Interviewer: The target is ferrous iron transport protein A from Lachnospiraceae.

Target sequence: MESLSNARRGETCTIKWMFGSPVHLAWMDELHMRPGSQVTVIQNTMGSLIVGVDGRRLAVSRDAADQIKY

Starting nanobody: QVQLVESGGGLAKPGGSLRLSCVATGTTRSINQMGWYRQAPGKDRELVAEIGSGGSTKYADSVKGRFTISRDDAKNAVYLQMSDLKSEDTAVYYCNIDIAFSSGGWVFAVDYWGQGTRVTVSS

Backbone model:
């Protein structure tokens, strides 16, 4: 099990777990990031990731990506 | 579910004008950036104009002085006033918005796209 923040560009990850406050978890659900969701890493930089989720592009801060496990 | 509804496209003659409108529904969140992109047949999608929440604007060089972007935050709408239209402006025009979620050091930012409205400029 690995954090999304460590995924490489081009990798498709299936989310297993997400940790966070109820507010943060509700945001992820609104953005279609749930256990079982497929996330494709488009770009991984020091401060953030750009990912593809459900046909949309999403910028995710590294702090948030650290708590998304696949 | 966030949805973008574009309108105002159609057929125009060179030198004519059109006004594109795009309304975002399905969100109560503040919209950060709003913009218009276009794609002509056989070409890559390109930025036409964008406008930030503070009103700052950016235009492609090919449309400066002819197109004006504006937004109405009460309606979650963005507009593109197109004047002095040229055949080179023929394309499908796409509305784009971005929404940011921020708290406790966590940031998510997502963009949404419309389905496109066709603009054809021909004599």
């Amino acid at each position: 099990m690995e954090s999304l923040s460590n995924a490489r560009r081009g990798e498709t990850c299936t989310i297993k777990w997400m940790f966070g406050s109820p507010v943060h978890l509700a945001w992820m659900d609104e953005l279609h990031m749930r256990p079982g969701s497929q996330v494709t890493v488009i770009q991984n930089t020091m401060g953030s990731l750009i990912v593809g989720v459900d046909g949309r592009r999403l910028a995710v801060s590294r702090d948030a990506a650290d708590q998304i496990k696949y | 579910q966030v949805q973008l509804v574009e309108s105002g496209g159609g057929l125009a003659k060179p030198g004519g004008s059109l006004r594109l409108s795009c309304v975002a529904t399905g969100t109560t969140r503040s919209i950060n950036q709003m913009g218009w992109y276009r794609q002509a047949p056989g070409k890559d999608r390109e930025l036409v104009a964008e406008i930030g929440s503070g009103g700052s604007t950016k235009y492609a060089d090919s449309v400066k002085g002819r197109f004006t972007i504006s937004r109405d935050d009460a309606k979650n709408a963005v507009y593109l006033q197109m004047s002095d239209l040229k055949s080179e402006d023929t394309a499908v025009y796409y509305c784009n918005i971005d929404i940011a979620f921020s708290s406790g050091g966590w940031v998510f930012a997502v963009d949404y796209w419309g389905q496109g409205t066709r603009v054809t400029v021909s004599s």

Designer: All structures and binding effects here are computed estimates, untested by experiment.

Interviewer: The first trial makes G105T and F108I in the binder's CDR3, numbering sequentially along each chain. The starting design has no reliable pose to show their contacts. How does predicted affinity change?

Designer: It rises sharply. T105 hydrogen-bonds to target D63 and, through its backbone, to S61. I108 nestles against target L31, L58, V60 and A64, a nonpolar patch that plausibly suits a branched hydrocarbon. Either edit could be responsible, and both enter the parent sequence, our best design so far.

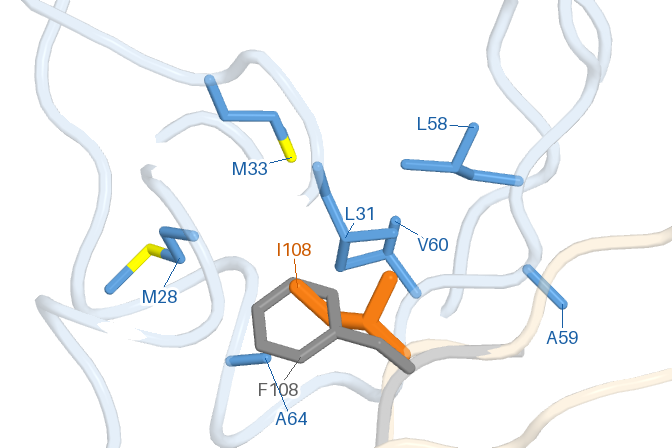
Binder edit F108I near target L31, L58, V60 and A64, with the old side chain gray, the new one orange and target residues blue. The close-ups each come from a single predicted structure, whose polar contacts are dashed; the discussion ignores those that don't recur across predictions.

Interviewer: Next come F101K and V110W. Binder F101 rests on target W27, E30 and L31, and V110 on target L31, R56 and L58. Better or worse than the parent sequence?

Designer: Much worse, by prediction, with no dependable pose. Lysine gives up an aromatic face and tryptophan may crowd its site, but their effects can't be separated.

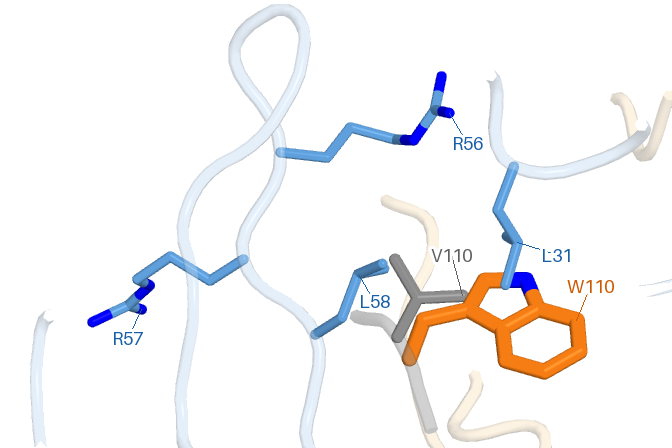
Binder edit V110W beside target L31, R56 and L58.

Interviewer: Do F101S and S102A weaken or strengthen the grip? Binder F101 covers target W27, E30 and L31, while S102 only grazes W27.

Designer: They greatly weaken the modelled grip, and no convincing pose emerges. I suspect the lost ring, given how little S102 touches, though neither edit appears alone.

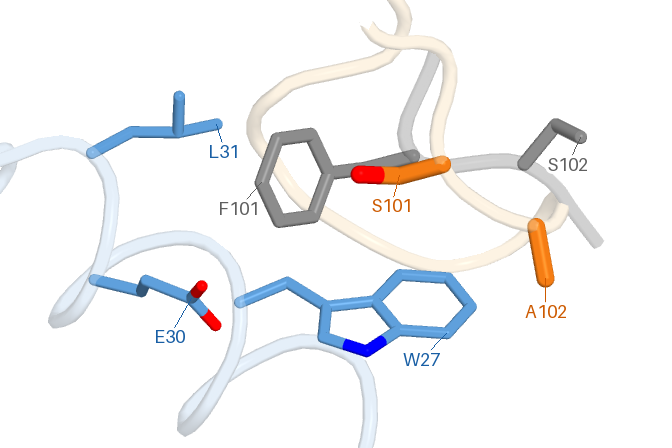
Binder edits F101S and S102A near target W27, E30 and L31, with the variant laid onto the earlier design's pose.

Interviewer: Binder V110 meets target L31, R56 and L58, and Y112 lies against R56. With V110T and Y112D, does the binder hold on differently?

Designer: Yes, it is predicted to lose much of its hold, and its placement becomes uncertain. Both edits make packing residues more polar, which may cost more than aspartate could gain near an arginine.

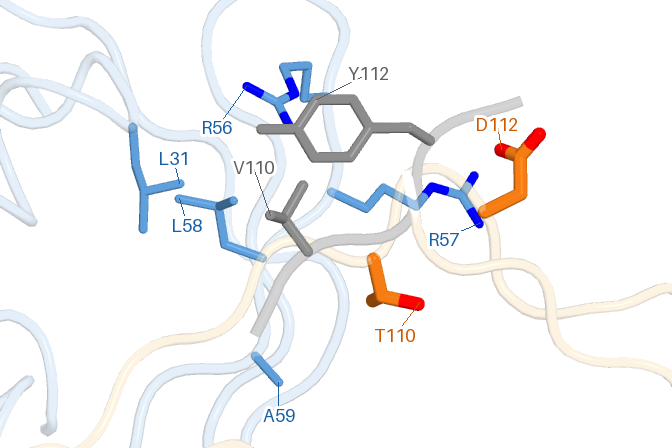
Binder edits V110T and Y112D near target L31, R56 and L58.

Interviewer: Take V110N alone, replacing the valine against target L31, R56 and L58. What happens to predicted affinity?

Designer: It falls steeply. N110 keeps only the contact with target L58. A polar amide probably sits poorly beside two leucines, whose side chains offer no hydrogen bonds.

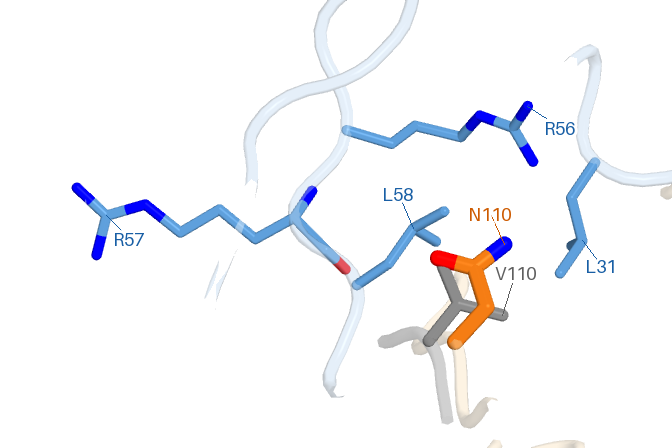
Binder edit V110N among target L31, R56 and L58.

Interviewer: Now A109I with V110A. Binder A109 shares a backbone hydrogen bond with target A59, and V110 still contacts L31, R56 and L58. Is this variant a better one to order?

Designer: Better; predicted binding improves, and both edits join the parent sequence. I109 keeps the backbone bond, while A110 just brushes target L31, R56, R57 and L58. Binder D111 gains a backbone hydrogen bond, packing and a salt bridge with target R57. Perhaps the smaller alanine lets the loop settle against the target's strand, or isoleucine favors an extended backbone.

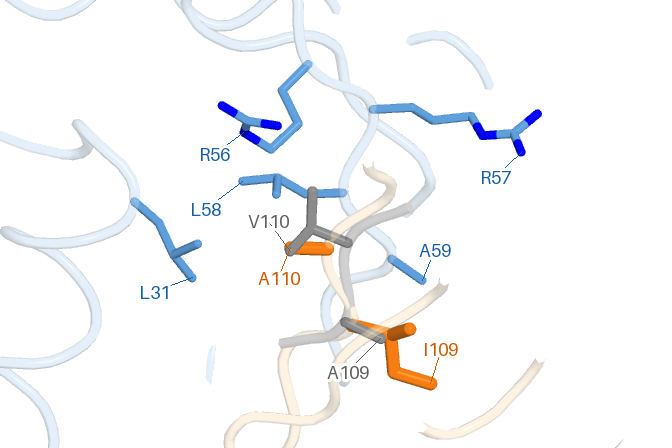
Binder edits A109I and V110A along target L31 and R56 to A59.

Interviewer: What do S102K and I109P do to the grip? Binder S102 skims target W27, and I109 pairs with the backbone of target A59.

Designer: They weaken it severely in the prediction, leaving no trustworthy pose. Proline lacks a backbone NH and likely disrupts strand pairing, though lysine may contribute.

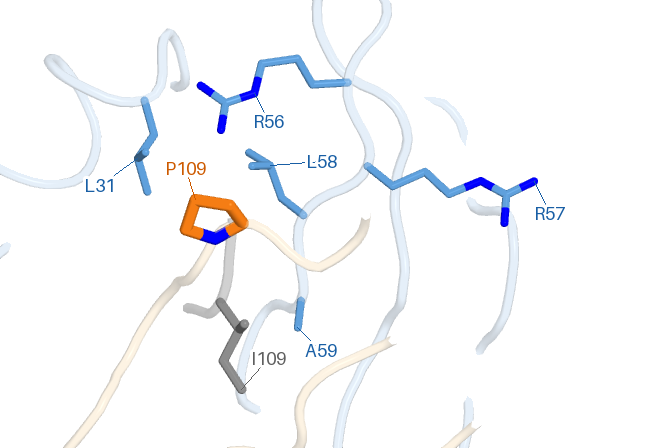
Binder edit I109P near target R57, L58 and A59.

Interviewer: Binder W106 hydrogen-bonds to target H24 and Q67 and presses on H24, W27, M28, D63 and A64. Does W106F change the hold?

Designer: Not really; the predicted hold is about the same, so W106 stays. F106 packs against target H24, W27, M28, A64 and Q67 without those hydrogen bonds. Binder S103 also loses its bond to target H24, while T105 gains packing on D63. Aromatic coverage seems to matter more here than the bonds.

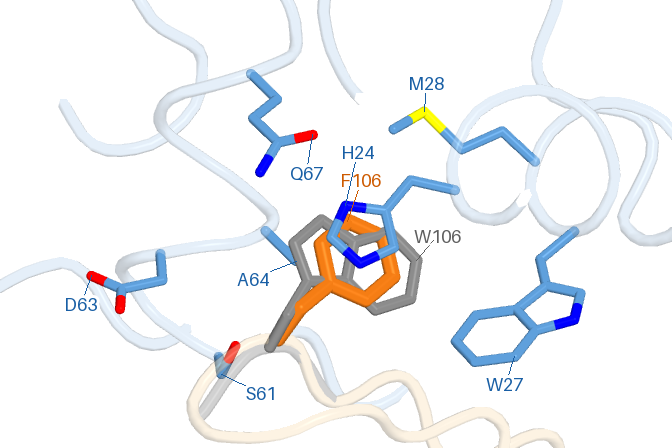
Binder edit W106F among target H24, W27, M28, A64 and Q67.

Interviewer: F101Y adds a hydroxyl to the ring lying on target W27, E30 and L31. How does predicted affinity respond?

Designer: It holds steady, and F101 stays. Tyrosine keeps the packing and adds a hydrogen bond to target E30, but binder D111 loses its salt bridge to R57. The changes may offset each other, or both may matter little.

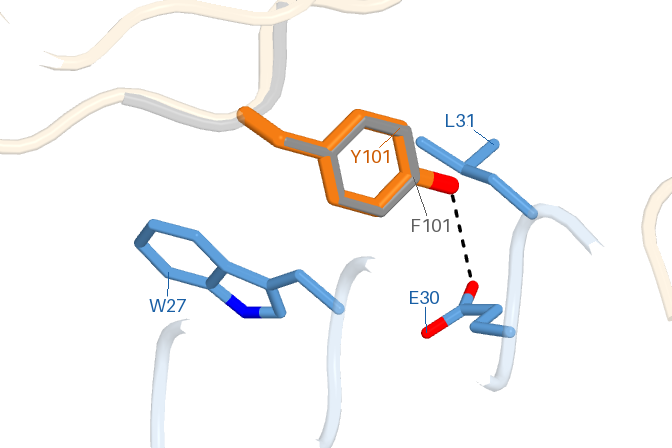
Binder edit F101Y beside target W27, E30 and L31.

Interviewer: Consider R29I with T105K. Binder R29, in CDR1, leans on target W27, and T105 bonds to target S61 and D63. Better or worse?

Designer: Neither; predicted binding is similar, and the parent sequence stands. I29 has no lasting target contact. K105 keeps the backbone bond to S61 and packs on D63 instead of hydrogen-bonding. Binder D111 adds a hydrogen bond to target R57's backbone. Neither original side chain appears essential.

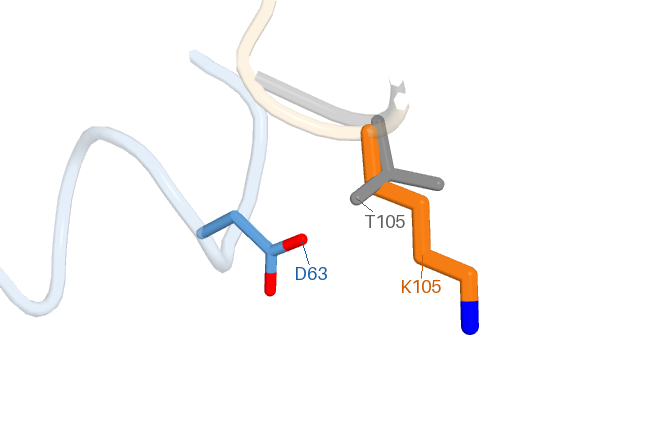
Binder edit T105K next to target D63.

Interviewer: W106F returns with V107R. Binder W106 occupies the patch around target H24, W27 and Q67, and V107 bonds to target S61 through its backbone. Weaker grip or stronger?

Designer: The computed grip is essentially unchanged, so neither is kept. F106 again packs without hydrogen bonds, and T105 gains packing on target D63. R107 preserves the S61 bonds, presumably because they need only its backbone.

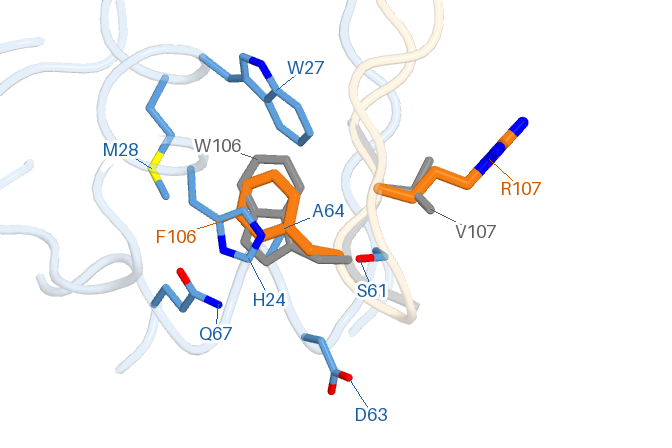
Binder edits W106F and V107R near target H24, W27, S61 and Q67.

Interviewer: Binder I108 sits against target L31, L58, V60 and A64. Is the hold any different with I108T?

Designer: Yes, it loses hold in the model. T108 reaches only L31 and L58, and binder D111 stops packing on target R57. Threonine is probably too short and polar to fill this patch.

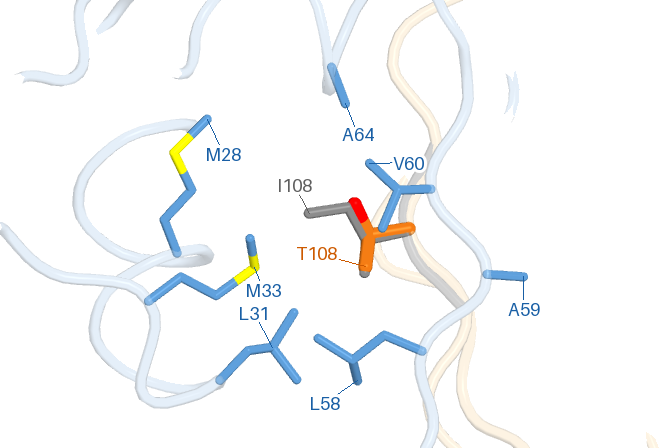
Binder edit I108T facing target L31, L58, V60 and A64.

Interviewer: Binder D111 has backbone bonds to target R56 and R57, plus packing and a salt bridge with R57. What does D111E do to predicted affinity?

Designer: It rises, and E111 enters the parent sequence. The backbone bonds and packing persist, but the salt bridge is absent from this model. The contacts don't explain the gain.

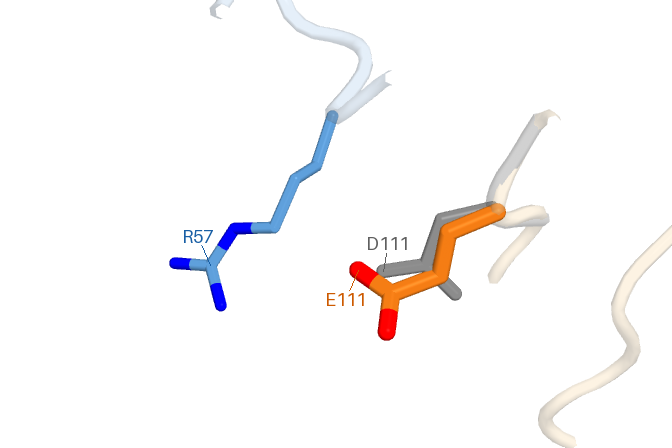
Binder edit D111E beside target R57.

Interviewer: How about R29H with V107R? Binder R29 touches target W27, and V107's backbone bonds to target S61. Better or worse to order?

Designer: Better; predicted binding improves, and both are carried forward. H29 and R107 keep the same contacts, so the cause is unclear. Histidine's ring might suit W27, and V107R brought no gain alongside W106F, but nothing isolates R29H.

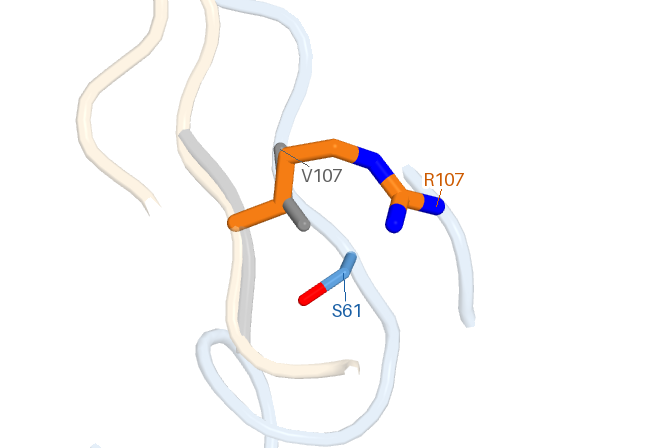
Binder edit V107R next to target S61.

Interviewer: Do F101W and A110Y loosen or tighten the grip? Binder F101 lies on target W27, E30 and L31, and A110 lightly touches L31 and R56 to L58.

Designer: They loosen the predicted grip drastically, and no credible pose remains. Both add bulk. Crowding at 110 would fit the earlier variant containing V110W, but that also changed position 101.

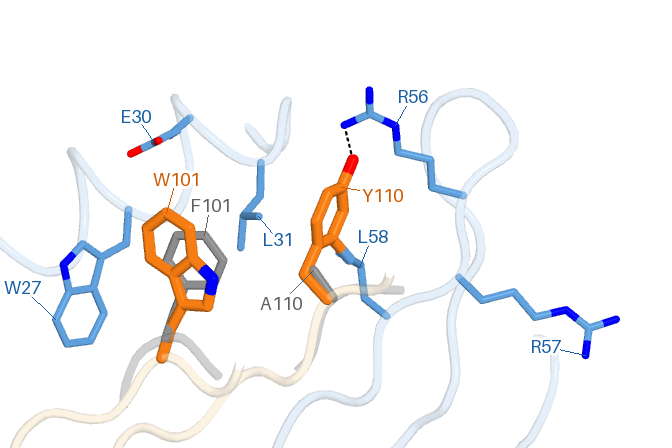
Binder edits F101W and A110Y near target W27, E30, L31 and R56 to L58.

Interviewer: With A110S alone, replacing the alanine that skims target L31 and R56 to L58, does the hold change?

Designer: Yes, the expected hold drops. S110 makes the same faint contacts, but binder E111 loses its backbone bond to target R56. Even a small polar group seems unwelcome here, echoing asparagine.

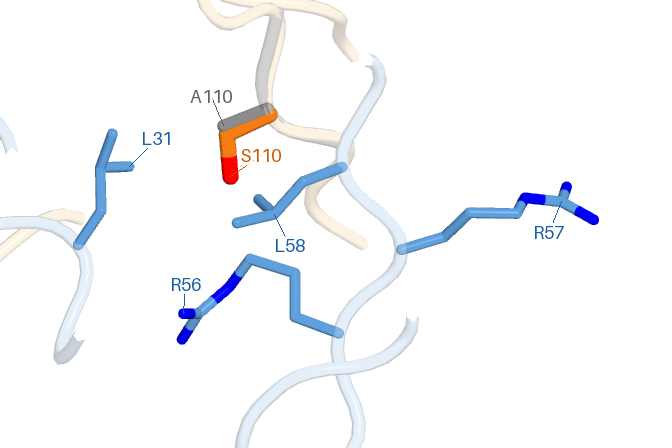
Binder edit A110S beside target L31, R56, R57 and L58.

Interviewer: Which design is best overall?

Designer: The one carrying R29H, G105T, V107R, F108I, A109I, V110A and D111E. It is predicted to bind far better than the start, with a confident interface in which E111 does form a salt bridge to target R57.

Final sequence: QVQLVESGGGLAKPGGSLRLSCVATGTTHSINQMGWYRQAPGKDRELVAEIGSGGSTKYADSVKGRFTISRDDAKNAVYLQMSDLKSEDTAVYYCNIDIAFSSGTWRIIAEYWGQGTRVTVSS

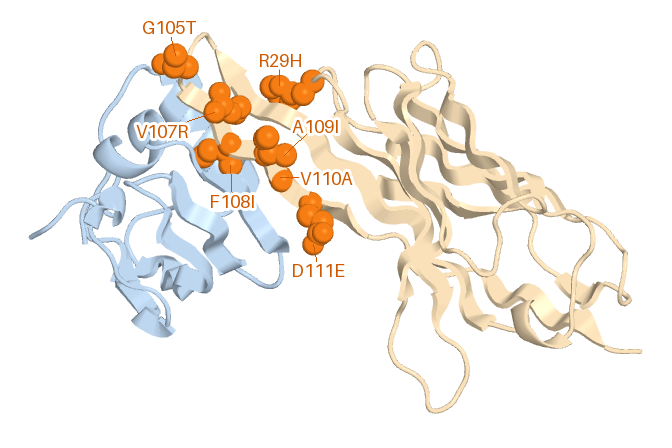
The whole final complex, with the target pale blue, the binder pale orange and side chains that differ from the start as orange spheres.

Interviewer: What does this target want from a binder?

Designer: The predictions favor a CDR3 whose backbone at 107, 109 and 111 pairs with target S61, A59 and R57. They favor isoleucine at 108 against target L31, L58, V60 and A64, phenylalanine or tyrosine at 101 on W27, E30 and L31, and tryptophan or phenylalanine at 106 around H24, W27 and M28.

Binder position 110 does best small and nonpolar, as alanine alongside I109. Glutamate is preferred at 111, and Y112 is worth retaining against target R56. Binder positions 29, 105 and 107 look more tolerant.

The predictions discourage polar side chains at 108 and 110. From paired edits only, they also caution against bulk at 110, proline at 109 and losing the ring at 101.